Substitution series of a nanobody designed against a Geodermatophilus GYD domain protein

The target is a GYD domain-containing protein from Geodermatophilus.

Target sequence: MPRFLVIARYEAQGARAVMAAGGSARRSAFAQAVFDLGGQLESFDFALGDADVYAVVDLPDAAAAASLSLSISGGGVATVRTVVLLTPEEIDRAARLNPDYPSGLR

Starting nanobody: ELQLVESGGGLVQAGGSLTVSCAASGRTDGIDKMGWSRQAPGKERELVAVIKDDGSTNYADTVKGRFTISRDNAKNTLYLQMNSLKPEDTAMYYCAALEIGPSEKTYWGQGTQVTVSG

Co-folded model of the target and the binder:
């Protein structure tokens, strides 16, 4: 099952909601949404810095990842970036594919 | 650890019915949700149905009206009753459970094969 890194940054309203309900309640809501998409939560951590949450999920496909991202973003509580994660073995395979990318340059 | 074992898969003719089941054992007292997913050869895994602890259910559009998810909490067993089966329902069916607790871990079974002929 494909893996994704979900990076969220709370808006002011979202940060207040986390402080009112707690971090474990937010993790539980996220895990339930991932489960409803046929996936699983691997990790969910709050962070100090540019982003407020880093989560790793397994989801069946890109449509599931988009649904999760848009559901969170559409609520106006957080902005979300989603990154596809690749294993080192998948990069080994990529190294062997050798696409022919002809230069149009002189 | 929570363990999930599916059973009841098999070969059935189009238009027929089949029930698959999933027995949960081990640490069962923290299960929040259970569900069924399926994966056909060469396709992505897709969610089929979810049942929450309160008994509320949700179904994929492709199975609504034909499939029924149910749960026997006394036996820690999840069921999927499949009616009006079609060849496109052919897949490996996986049981899943979401644990309430420190990690919110999801557990998966090994799957049971359902094959719809005709």
């Amino acid at each position: 099952m494909p893996r994704f890194l979900v990076i969220a940054r709370y808006e002011a309203q979202g940060a207040r909601a986390v402080m009112a309900a707690g971090g474990s309640a937010r993790r539980s809501a996220f895990a339930q949404a991932v489960f409803d998409l046929g996936g699983q939560l691997e990790s969910f951590d709050f962070a100090l810095g540019d982003a407020d949450v880093y989560a790793v999920v397994d989801l069946p496909d890109a449509a599931a990842a988009a649904s999760l991202s848009l559901s969170i973003s559409g609520g106006g509580v957080a902005t979300v970036r989603t990154v596809v994660l690749l294993t080192p073995e998948e990069i080994d395979r990529a190294a062997r594919l050798n696409p022919d990318y002809p230069s149009g340059l002189r | 650890e929570l363990q999930l074992v599916e059973s009841g898969g098999g070969l059935v003719q189009a238009g027929g019915s089949l029930t698959v089941s999933c027995a949960a054992s081990g640490r069962t007292d923290g299960i929040d949700k259970m569900g069924w997913s399926r994966q056909a050869p060469g396709k992505e895994r897709e969610l089929v149905a979810v049942i929450k602890d309160d008994g509320s259910t949700n179904y994929a559009d492709t199975v609504k009206g034909r499939f029924t998810i149910s749960r026997d909490n006394a036996k820690n067993t999840l069921y999927l009753q499949m009616n009006s089966l079609k060849p496109e329902d052919t897949a490996m069916y996986y049981c899943a459970a979401l644990e309430i607790g420190p990690s919110e871990k999801t557990y998966w079974g090994q799957g049971t094969q359902v094959t719809v002929s005709g």

The site comprises a helical face of the target (Arg27, Ser28, Ala31, Gln32, Phe35, Asp36, Leu37), the following turn and strand (Gly38 through Leu41), and nearby loop residues. All structures here are computed, and each outcome reflects a prediction about the interface, with no affinity measured.

Numbering is sequential along each chain, without an antibody scheme, and residues belong to the binder unless assigned to the target. Initially, Lys33 in CDR1, Val50 in CDR2, and Ala96, Leu98 and Thr106 in CDR3 surround target Phe35. Each mutant is made from and compared with the reference, meaning the best design so far.

If we introduce Lys33 to Leu, Ala96 to Trp and Leu98 to Gln, we see much looser predicted binding. No reliable complex emerges. All three original residues touch target Phe35, and Lys33 also forms a salt bridge with target Asp36, so lost charge, added bulk and misplaced polarity could each contribute.

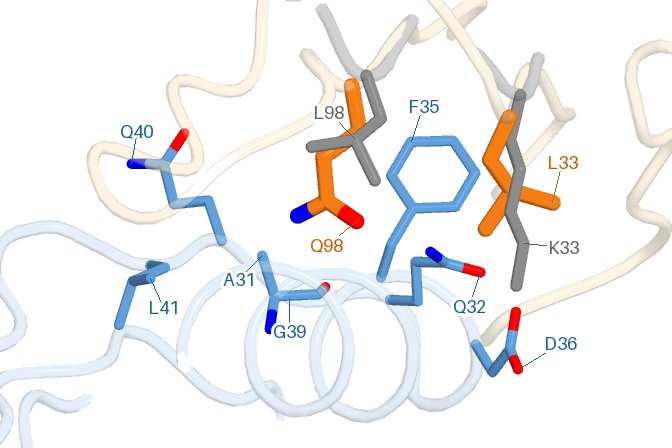
Lys33 to Leu and Leu98 to Gln on the reference pose near target Gln32, Phe35 and Asp36, with old side chains gray, new ones orange and target residues blue. Here and below, any dashes link polar atoms that lie close in one sampled model; a bond that most other predictions lack is treated as absent in the text.

The predicted consequence of Ala96 to Val, Gly101 to Pro and Glu104 to Gln, all in CDR3, is weakened binding. Val96 still meets target Phe35, position 101 remains peripheral, and Gln104 adds a hydrogen bond to target Ser28. Further contacts appear elsewhere, leaving the decline unexplained.

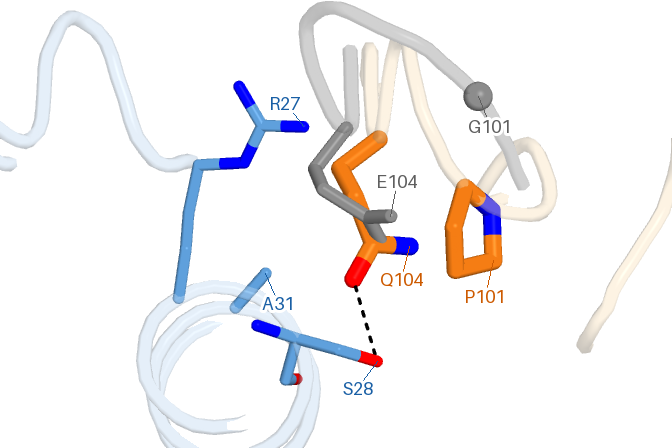
Glu104 to Gln and Gly101 to Pro beside target Arg27, Ser28 and Ala31.

The likely effect of Ala96 to Met and Gly101 to Trp is that modelled binding gets much weaker. The nanobody cannot be placed with confidence. Methionine may overfill the space alanine occupies against target Phe35, or the loop may need the flexible glycine near target Arg27.

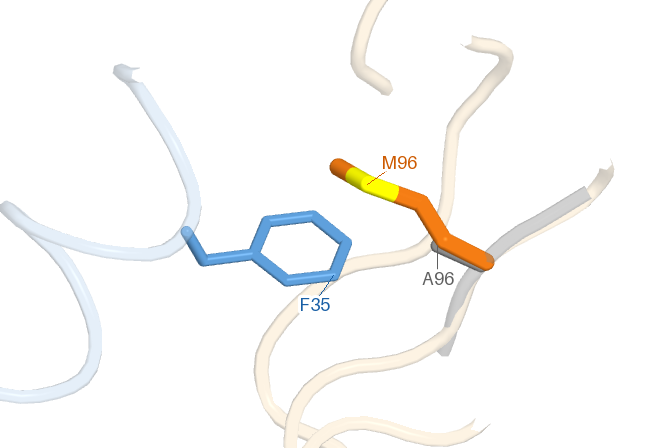
Ala96 to Met on the reference pose, beside target Phe35.

With Lys33 to Thr, Val50 to Gly and Gly101 to Asn, the predicted association seems to deteriorate. Thr33 hydrogen-bonds to target Gln32 but lacks the salt bridge, and neither Gly50 nor Asn101 engages the target consistently. Removing valine from target Phe35 may outweigh gains such as a salt bridge between Glu104 and target Arg27.

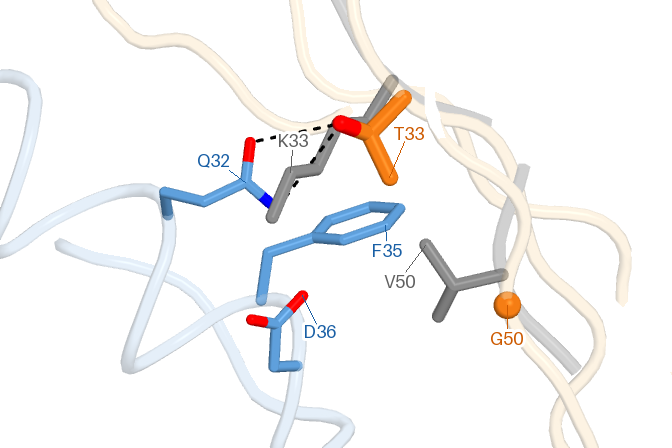
Lys33 to Thr and Val50 to Gly beside target Gln32, Phe35 and Asp36.

If we introduce Leu98 to Phe alone, we see far looser computed binding. Leucine nestles against target Ala31, Gln32 and Phe35, whereas the mutant has no dependable binding mode. Both side chains are hydrophobic, which suggests that size and shape matter here.

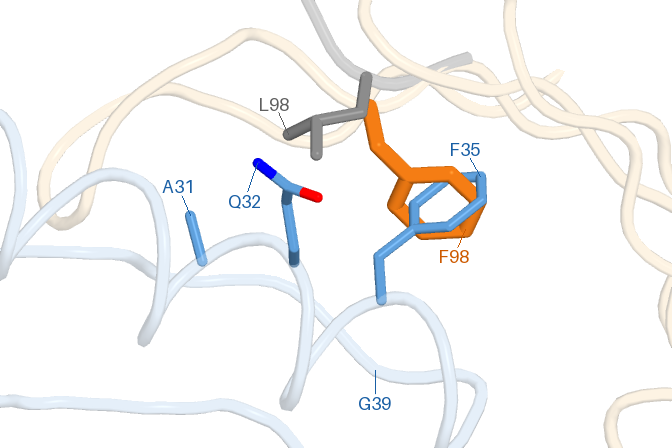
Leu98 to Phe on the reference pose, beside target Ala31, Gln32 and Phe35.

The expected consequence of Met34 to Lys, Gly35 to Leu and Glu104 to Tyr is greatly weakened binding. The docking becomes uncertain. In the reference, Glu104 rests on target Ser28 and Ala31, while the two CDR1 residues only graze target Phe35, so replacing them may disturb the nanobody's own packing.

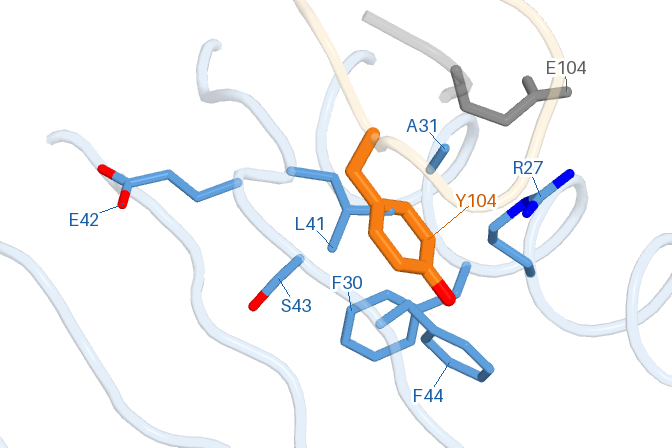
Glu104 to Tyr on the reference pose, near target Arg27, Ala31 and Leu41.

The likely effect of Gly35 to Ile, Glu104 to Trp and Thr106 to Ser is that predicted binding gets far weaker. No trustworthy arrangement is found. Two positions gain considerable bulk, and serine lacks a methyl group that may help Thr106 fit against target Phe35 and Gln40.

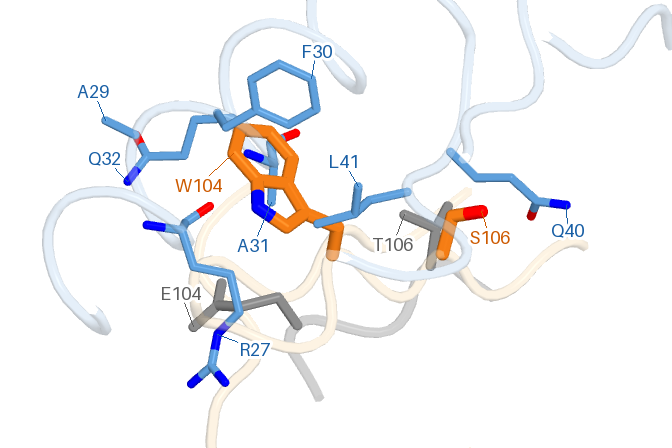
Glu104 to Trp and Thr106 to Ser on the reference pose, near target Arg27, Ala31 and Gln40.

With Asp32 to Thr, Lys33 to Tyr and Gly35 to Tyr, the modelled association seems to deteriorate sharply. The complex is poorly defined. Asp32 only brushes target Gln32, so likelier causes are two new rings crowding CDR1 or the lost charge opposite target Asp36.

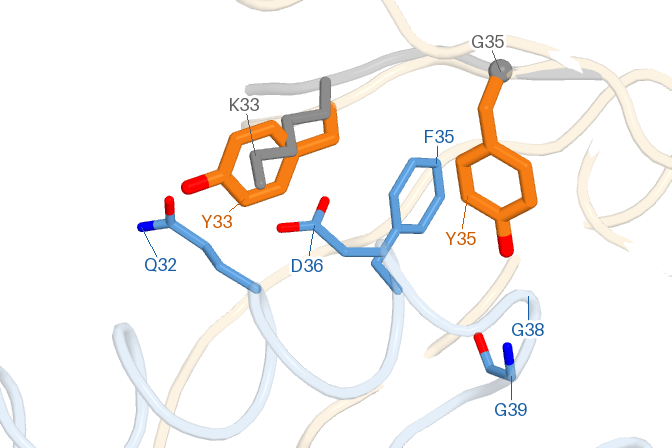
Lys33 to Tyr and Gly35 to Tyr on the reference pose, near target Phe35 and Asp36.

If we introduce Leu98 to Ile and Thr106 to His, we see much looser predicted binding. The nanobody finds no convincing placement. Both original residues lie against target Phe35, where a branch closer to the backbone or an imidazole ring may fit badly.

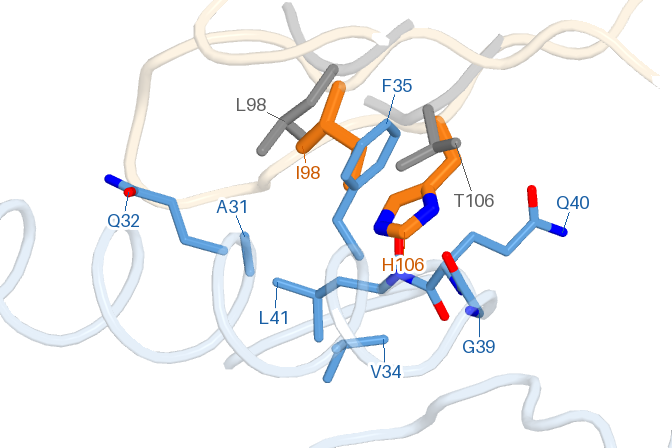
Thr106 to His and Leu98 to Ile on the reference pose, near target Phe35 and Gln40.

The computed consequence of Lys33 to Pro is strengthened binding. Proline keeps the contact with target Phe35 but gives up those with target Gln32 and Asp36, while Glu104 gains a salt bridge to target Arg27. The lysine's own salt bridge thus appears dispensable, perhaps because the interface resettles. This mutant replaces the starting design as the reference.

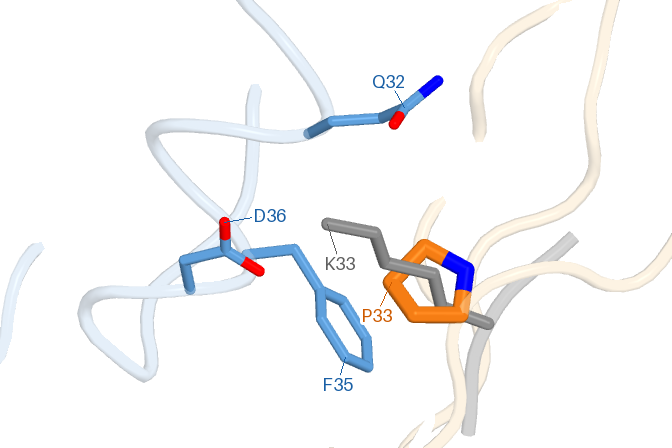
Lys33 to Pro beside target Gln32, Phe35 and Asp36.

The likely effect of Pro33 to Lys, Lys52 to Asn and Leu98 to Met is that modelled binding gets weaker. Lys33 recovers its earlier contacts, and methionine touches the same residues as leucine. However, two salt bridges of the reference disappear, from CDR2 Lys52 to target Asp36 and from Glu104 to target Arg27, plausibly explaining the decline.

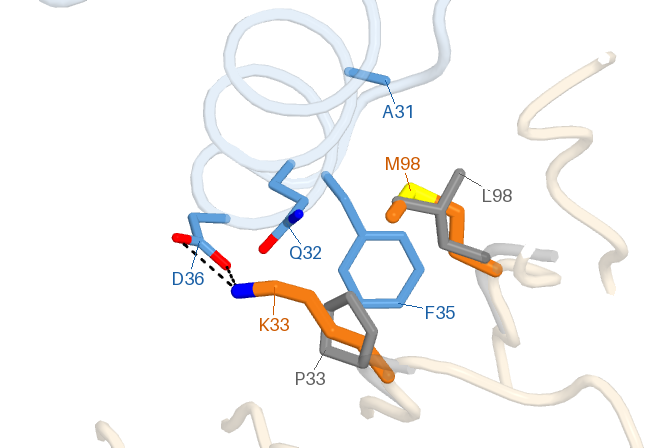
Leu98 to Met and Pro33 to Lys beside target Ala31, Gln32, Phe35 and Asp36.

With Val50 to Tyr and Ala97 to Glu, the predicted association seems to deteriorate severely. No reliable geometry remains. Tyrosine may be too large for valine's place against target Phe35, and a charge at CDR3 position 97, which hardly reaches that ring, may unsettle the loop's base.

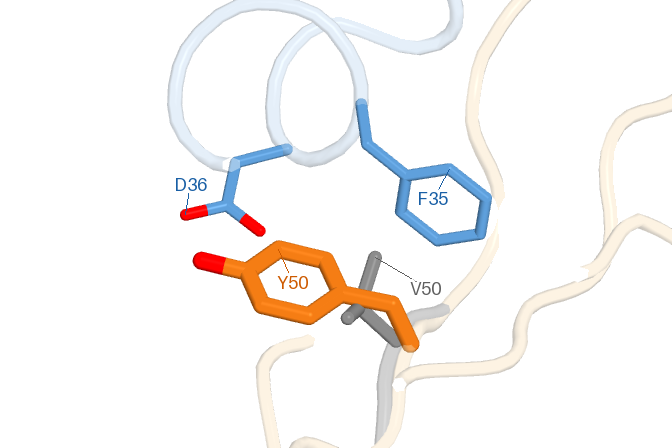
Val50 to Tyr on the reference pose, beside target Phe35 and Asp36.

If we introduce Pro33 to Asn and Glu104 to Val, we see tighter predicted binding. Asn33 stays against target Phe35 and adds a hydrogen bond to target Asp36. Val104 trades the salt bridge with target Arg27 for packing, and still touches target Ala31. Asp32 now hydrogen-bonds to target Gln32, and framework Leu47 reaches target Leu37. Either substitution could be responsible, and both enter the reference.

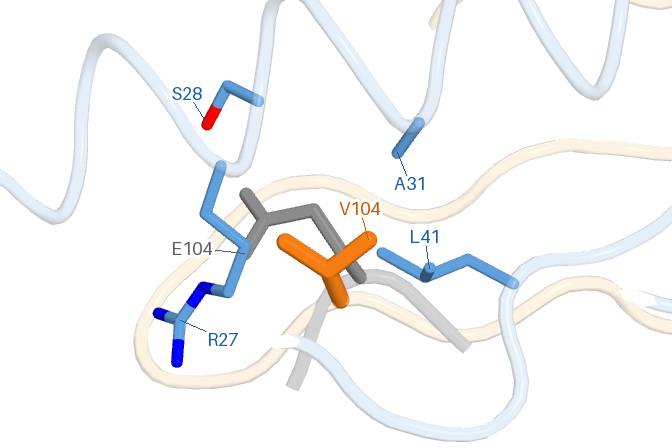
Glu104 to Val beside target Arg27, Ser28 and Ala31.

The expected consequence of Ala96 to Ile, Ala97 to Met and Thr106 to Ile is severely weakened binding. The mutant has no well-defined orientation on the target. All three side chains grow near target Phe35, suggesting crowding that added hydrophobicity cannot offset.

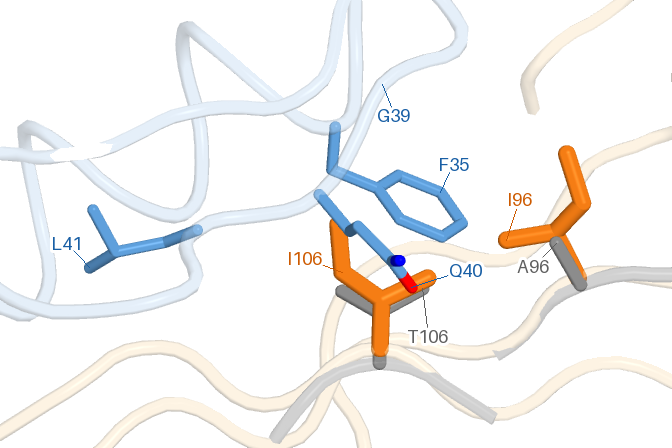
Thr106 to Ile and Ala96 to Ile on the reference pose, near target Phe35 and Gln40.

The likely effect of Ile100 to Leu is that computed binding gets neither stronger nor weaker. At this CDR3 position both isomers lean on target Ser28 and Gln32, so the branching seems to matter little. The reference keeps Ile100.

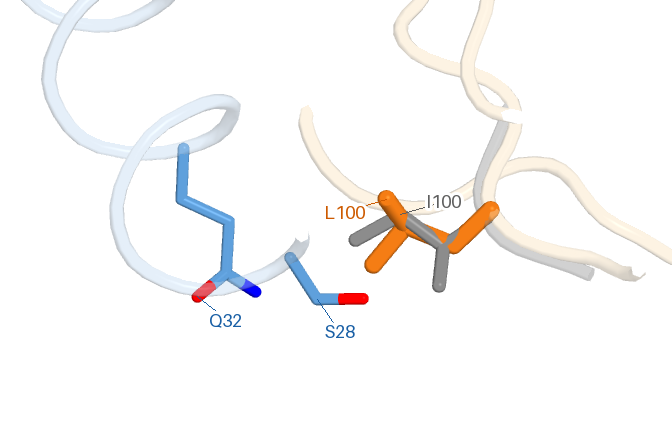
Ile100 to Leu beside target Ser28 and Gln32.

With Asp32 to Asn, Asn33 to Arg and Lys52 to Arg, the predicted association seems to improve. Position 32 retains contact with target Gln32 but loses its hydrogen bond. Arg33 now hydrogen-bonds to that glutamine, lies against target Phe35 and forms a salt bridge with target Asp36, while Arg52 preserves the lysine's bridge to the same aspartate. Arginine's aliphatic stem and charged tip probably suit this mixed surface, although no substitution is tested separately. All three are kept.

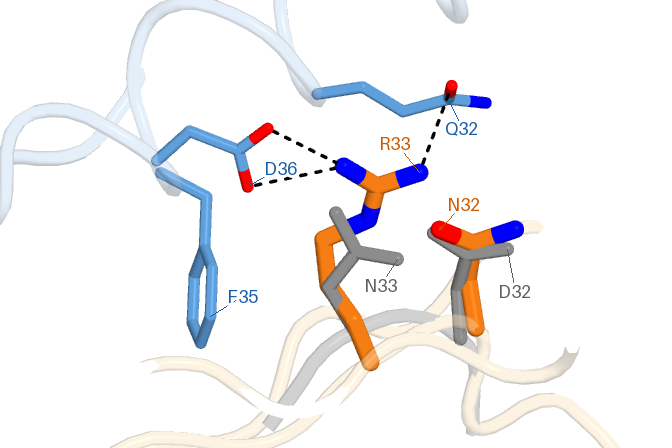
Asn33 to Arg and Asp32 to Asn beside target Gln32, Phe35 and Asp36.

This last mutant is the best of the series, with a confidently modelled interface and far better predicted binding than the starting design. It differs from the start by carrying Asn32, Arg33, Arg52 and Val104.

Final sequence: ELQLVESGGGLVQAGGSLTVSCAASGRTDGINRMGWSRQAPGKERELVAVIRDDGSTNYADTVKGRFTISRDNAKNTLYLQMNSLKPEDTAMYYCAALEIGPSVKTYWGQGTQVTVSG

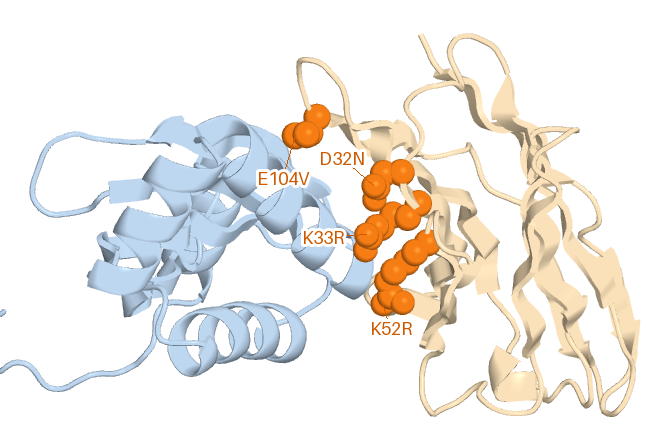
The final complex, with the target pale blue, the binder pale orange and side chains that differ from the start as orange spheres.

The predictions favor a binder that encloses target Phe35 with small or medium side chains: Val50, Ala96, Leu98 and Thr106. Beside them, they favor positive charge facing target Asp36, supplied by Arg33 and Arg52, although position 33 also accommodates proline or asparagine against the ring. Further along the helix, Asn32 meets target Gln32, isoleucine or leucine at 100 covers target Ser28, and Val104 and the Pro102 backbone engage target Arg27. In the framework, Leu47 contacts target Leu37 and Gly38, Glu44 touches target Pro2, and Trp108 hydrogen-bonds to target Gln40.

The predictions disfavor extra bulk around target Phe35, most clearly phenylalanine at binder position 98. Enlarging Gly35, Ala96 or Ala97, replacing Val50, Gly101 or Thr106, removing the charge at 52, and placing aromatic rings at 33 or 104 also accompany poorer predicted binding, but those cautions rest on combined substitutions and are less certain.